Engineer: The target is RimM, a ribosome maturation factor from Ralstonia nicotianae. Its sequence, possibly a single domain, is: MRPGAGANPSLPDDLVEVGYVGGAYGVRGWIKVQPHGDAEALLHASTWWLKPAAGAPAVSSDWRVLPVGTSREHSGSVVAGSPAVPDRNVAEALRGCTVWVRRAEFPAPADDEFYWVDLIGSTVVNEQQETLGTVAGLIDNGAHQILRIVDEGGTERLVPFVEVYVKSVDVAGKHIVVDWGLDY

The starting design is a 94-residue minibinder: MSEEEYYKELFKDKKKRLLEIEKKGYSEEERQEKVLEVLEEAVKELGISYEQLHGVPGEIQTPEEFKKLSTKDLLIVLDDREEDVLEKLRKENQ

Where does it sit?

Analyst: It covers a target loop, Gly26, Val27 and Arg28, and strands carrying Tyr25, Trp30, Lys32, Arg72 and His74, mainly using one loop and one helix of its own. Every structure and outcome here reflects how a prediction model sees the interface, and none is a laboratory measurement.

Engineer: How does a candidate fare with Val56Ile and Gly58Glu in that binder loop and Glu87Tyr in the helix?

Analyst: It is strongly favored by the calculation, and all three substitutions carry forward. Ile56 keeps valine's place against target Tyr25 and Trp30. Glu58 trades glycine's backbone hydrogen bond to target Arg28 for contact with Trp30 and a salt bridge to Arg72. Tyr87 gives up a salt bridge with target Lys32 to rest against Ser75 and Gly76. The credit cannot be divided from this result.

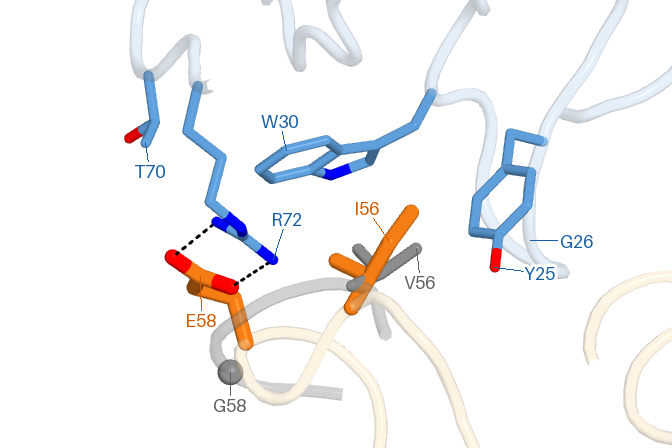
Val56Ile and Gly58Glu, old side chains gray and new ones orange, with target Tyr25, Trp30 and Arg72 in blue. Throughout, dashed lines are the polar contacts of just the one model drawn; the description keeps to bonds found in a majority of the models.

Engineer: Building on that design, what does Tyr87Asn do?

Analyst: It is predicted to be harmful. Asparagine finds no stable partner where the ring met target Ser75 and Gly76, and binder Asp84 loses its hydrogen bond to Ser75. The smaller side chain probably cannot reach that target loop.

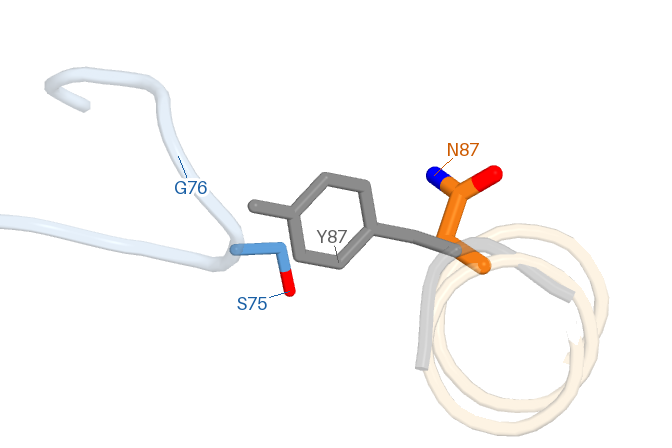
Tyr87Asn with target Ser75 and Gly76.

Engineer: And Asp84Pro, in the same helix?

Analyst: The calculation disfavors it. Aspartate hydrogen-bonds to target Tyr25, His74 and Ser75, whereas proline only leans on His74. Proline has no polar side chain to offer and may also strain the helix.

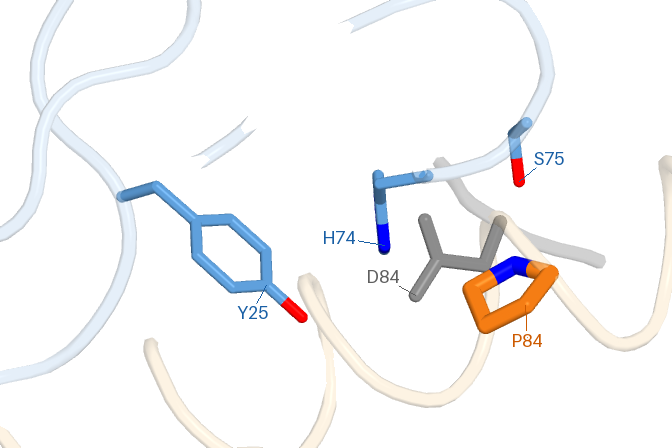
Asp84Pro with target Tyr25, His74 and Ser75.

Engineer: What about Pro57Gln, in the binder loop?

Analyst: It is predicted to be harmless but no improvement, so proline stays. Proline only grazes target Arg72, and glutamine makes no lasting contact, so there seems little to lose in this design.

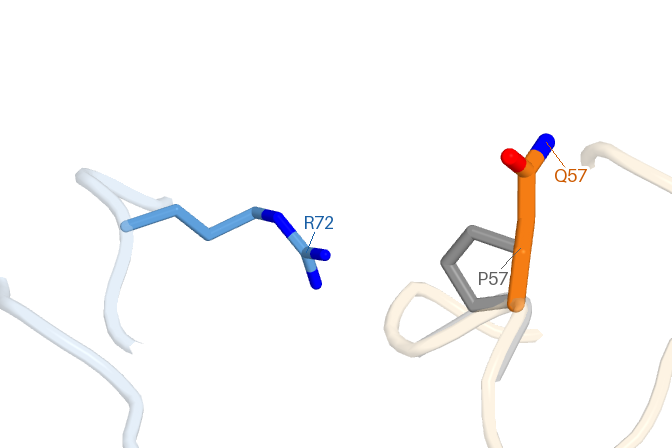
Pro57Gln with target Arg72.

Engineer: How does Asp84Ser fare in the helix?

Analyst: It is disfavored. Serine keeps the hydrogen bond to target Ser75 but loses those to Tyr25 and His74. Taken with the proline result, this suggests that aspartate's branched carboxylate is useful because it engages several polar neighbors at once.

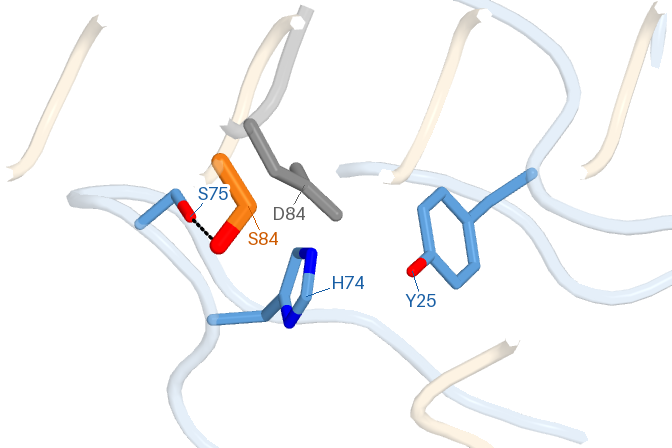
Asp84Ser with target Tyr25, His74 and Ser75.

Engineer: What about His54Arg just before the binder loop, Ile56Arg within it and Asp73Ser in the helix?

Analyst: That combination is predicted to be very harmful. His54 lay against target Gly26, Ile56 against Tyr25 and Trp30, and Asp73 against Val27, but now the binder cannot be placed reliably. Added positive charge may suit an arginine-bearing site poorly, though no single substitution can be blamed.

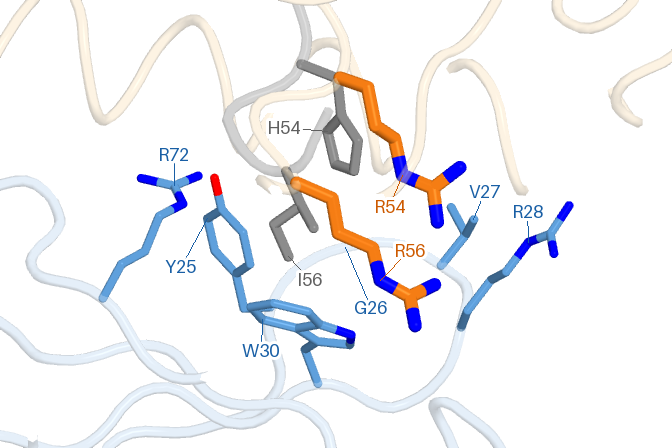
Ile56Arg and His54Arg with target Tyr25, Gly26, Arg28, Trp30 and Arg72.

Engineer: And Glu59Asp, in the loop?

Analyst: The calculation disfavors it. Glutamate lies along target Gly26, Val27, Arg28 and Trp30, hydrogen-bonding to the backbone of Val27 and Arg28. Aspartate contacts only Arg28, with a salt bridge, and binder Asp84 also loses hydrogen bonds to target Tyr25 and His74. The charge is unchanged, so the shorter reach is the likely problem.

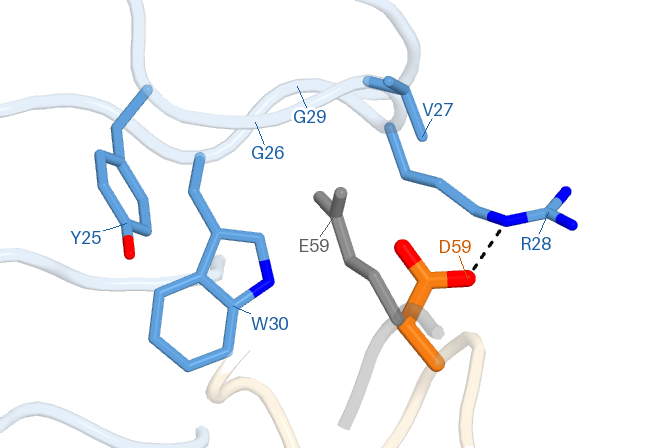
Glu59Asp with target Gly26, Val27, Arg28 and Trp30.

Engineer: What does His54Gly do, just before the loop?

Analyst: It is predicted to be helpful and joins the best design so far. Histidine rested on target Gly26, while glycine merely brushes Tyr25. The gains lie nearby: binder Ile56 now reaches target Arg72 and His74, and binder Pro57 settles against Arg72. Removing the side chain may let the loop seat more closely, outweighing losses such as the hydrogen bond from binder Asp84 to target Tyr25.

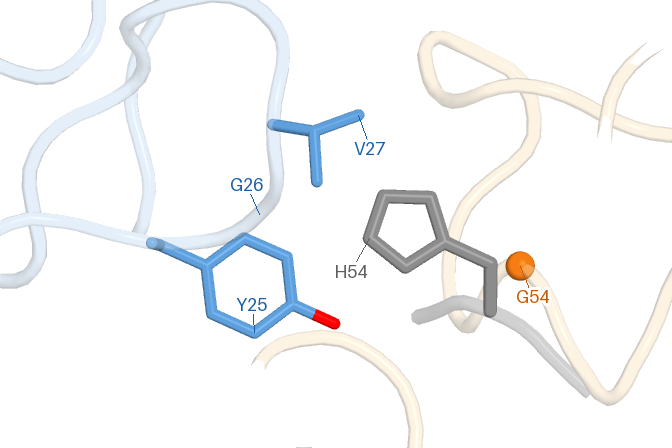
His54Gly with target Tyr25, Gly26 and Val27.

Engineer: From there, what about Glu58His and Ile60Tyr in the loop, with Asp80Met in the helix?

Analyst: This candidate is strongly disfavored, and its position on the target becomes uncertain. It replaces the acid paired with target Arg72, the isoleucine touching Val27, and the aspartate that meets Tyr25 and hydrogen-bonds to the Gly26 backbone. Losing those carboxylates is a plausible cause, but the effects are not separated.

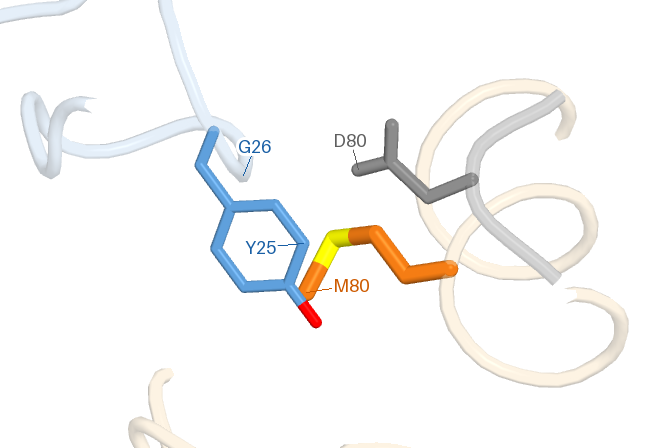
Asp80Met with target Tyr25 and Gly26.

Engineer: How about Glu59Gln in the loop, with Asp80Ser and Glu83Gln in the helix?

Analyst: Together they are predicted to be very harmful. Gln59 still hydrogen-bonds to the target backbone at Val27, but no longer at Arg28. Ser80 loses aspartate's contact with target Tyr25 and its bond to Gly26, which it scarcely reaches. Gln83 turns a salt bridge with target Lys32 into a hydrogen bond. Each removes a negative charge, and any or all could contribute.

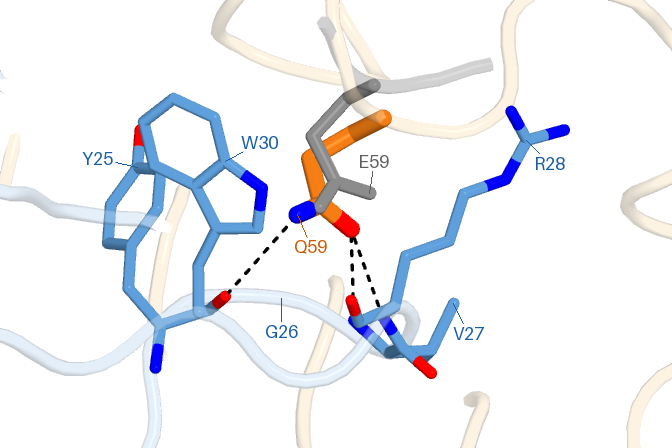
Glu59Gln with target Gly26, Val27 and Arg28.

Engineer: What does Ile56Asp do in the loop?

Analyst: The calculation strongly disfavors it. Isoleucine nestles among target Tyr25, Trp30, Arg72, His74 and Val79, while aspartate only skims Trp30. Binder Glu58 also loses its salt bridge to target Arg72. This largely aromatic patch probably needs a nonpolar partner, since a carboxylate is costly to take out of water.

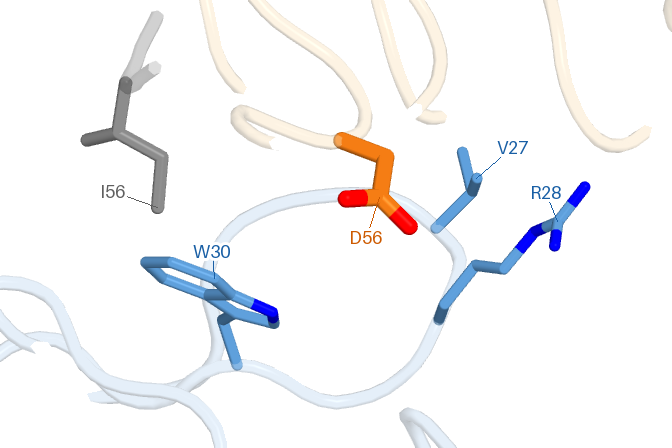
Ile56Asp, with the old binder laid onto the new pose, beside target Val27, Arg28 and Trp30.

Engineer: And Pro57Gln, now that the binder has Gly54?

Analyst: Here it is predicted to be very harmful. Proline sat against target Arg72, whereas glutamine meets Tyr25 and Trp30 and hydrogen-bonds to the Tyr25 backbone. Meanwhile binder Glu58 loses target Trp30, and binder Glu59 loses its bond to the target's Val27 backbone. The same substitution was harmless alongside His54, so a loop following flexible glycine may depend more on proline's rigidity.

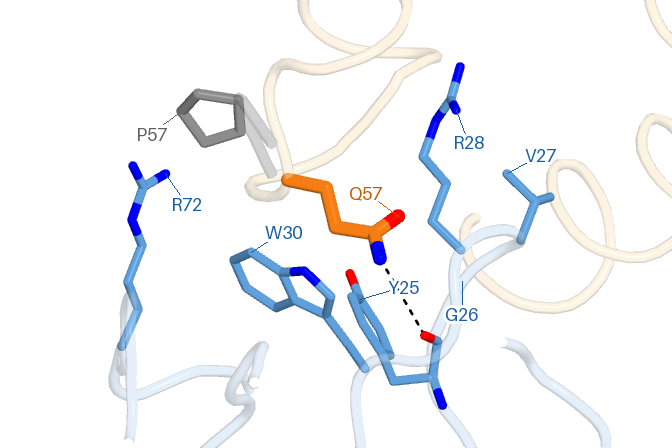
Pro57Gln with target Tyr25, Trp30 and Arg72.

Engineer: What about Ile56Tyr and Glu58Tyr in the loop, with Ile76Trp in the helix?

Analyst: They are strongly disfavored, with no dependable placement of the binder. Ile56 filled the patch around target Trp30, Glu58 paired with Arg72, and Ile76 touched Val27 and Arg88. Larger rings may crowd these places, but that is an inference about the whole set.

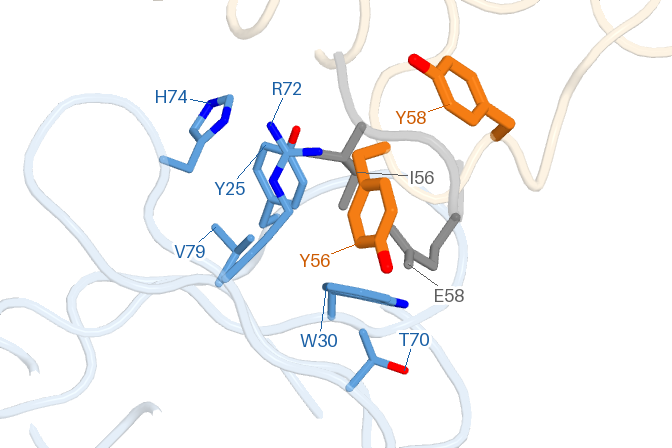
Ile56Tyr and Glu58Tyr with target Tyr25, Trp30, Arg72, His74 and Val79.

Engineer: How do Glu58Gly and Ile60Phe in the loop fare with Tyr87Glu in the helix?

Analyst: The set is predicted to be very harmful. The old side chains met target Trp30 and Arg72 from position 58, Val27 from 60, and Ser75 and Gly76 from 87. The new complex is too uncertain for its contacts to explain the decline.

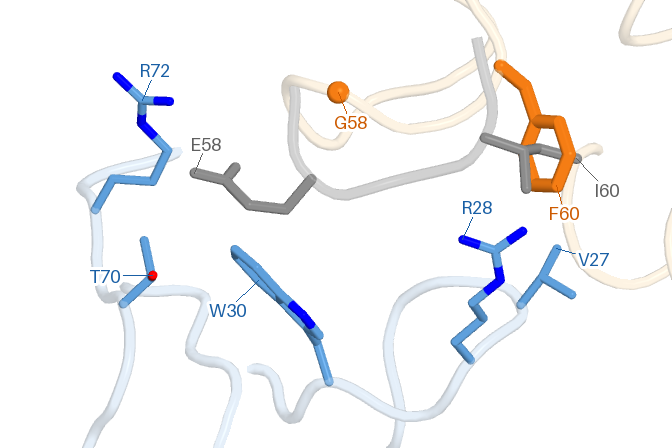
Glu58Gly and Ile60Phe with target Val27, Arg28, Trp30 and Arg72.

Engineer: And Glu58Gly alone?

Analyst: It is disfavored. Glycine retains the backbone hydrogen bond to target Arg28, but the contact with Trp30 and the salt bridge to Arg72 disappear. This isolates a contribution from glutamate's side chain, probably from its carbons lying against the ring while its charge meets the arginine.

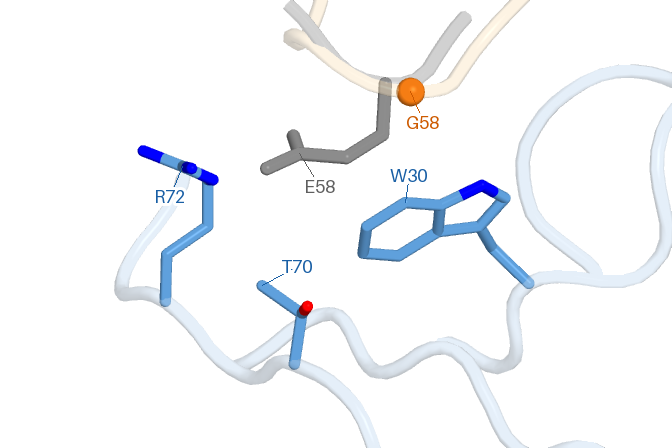
Glu58Gly with target Trp30, Thr70 and Arg72.

Engineer: What does Ile60Pro do, farther along the loop?

Analyst: It is favored by the calculation and is kept. Isoleucine touched target Val27, while proline touches both Val27 and Arg28, and binder Glu59 regains contact with Val27. Proline's ring may hold the backbone in a shape that matches the target loop.

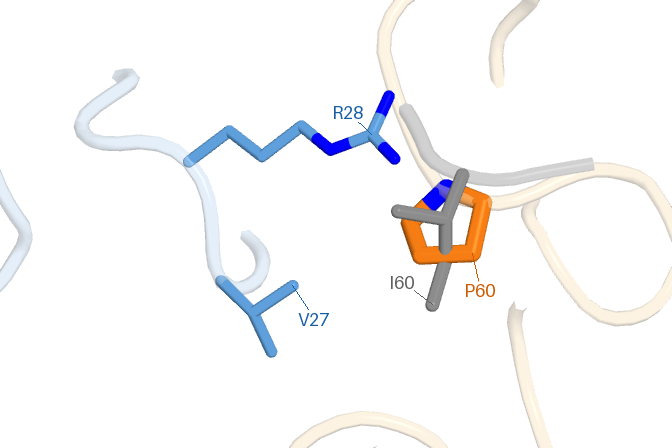
Ile60Pro with target Val27 and Arg28.

Engineer: Which design is best overall?

Analyst: The one carrying His54Gly, Val56Ile, Gly58Glu, Ile60Pro and Glu87Tyr. It is strongly favored over the start, and its interface is predicted with confidence. Its sequence is: MSEEEYYKELFKDKKKRLLEIEKKGYSEEERQEKVLEVLEEAVKELGISYEQLGGIPEEPQTPEEFKKLSTKDLLIVLDDREEDVLYKLRKENQ

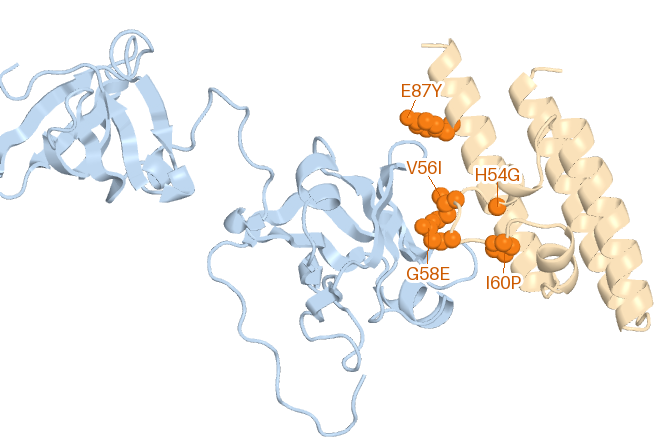
The whole final complex, target pale blue and binder pale orange, with side chains that differ from the start as orange spheres.

Engineer: So what does this target want from a binder?

Analyst: The predictions favor a nonpolar anchor with well-placed acids nearby. In the binder loop, that means isoleucine at 56 for the patch around target Tyr25 and Trp30, glutamate at 58 for Trp30 and Arg72, and glutamate at 59, long enough to reach the backbone of Val27 and Arg28. Glycine at 54, with prolines at 57 and 60, appears to shape that loop.

In the helix, they favor aspartate at 84 for target His74 and Ser75, and tyrosine at 87 for Ser75 and Gly76. Binder Ile76 meets target Val27 and Arg88, binder Asp80 bonds to the Gly26 backbone, and binder Glu83 pairs with Lys32, although these positions change only in combinations.

The predictions argue against a charge at 56, smaller side chains at 58, 59, 84 or 87, and glutamine at 57 once 54 is glycine. They also disfavor the combinations that remove several interface acids or put several arginines or bulky rings into the site.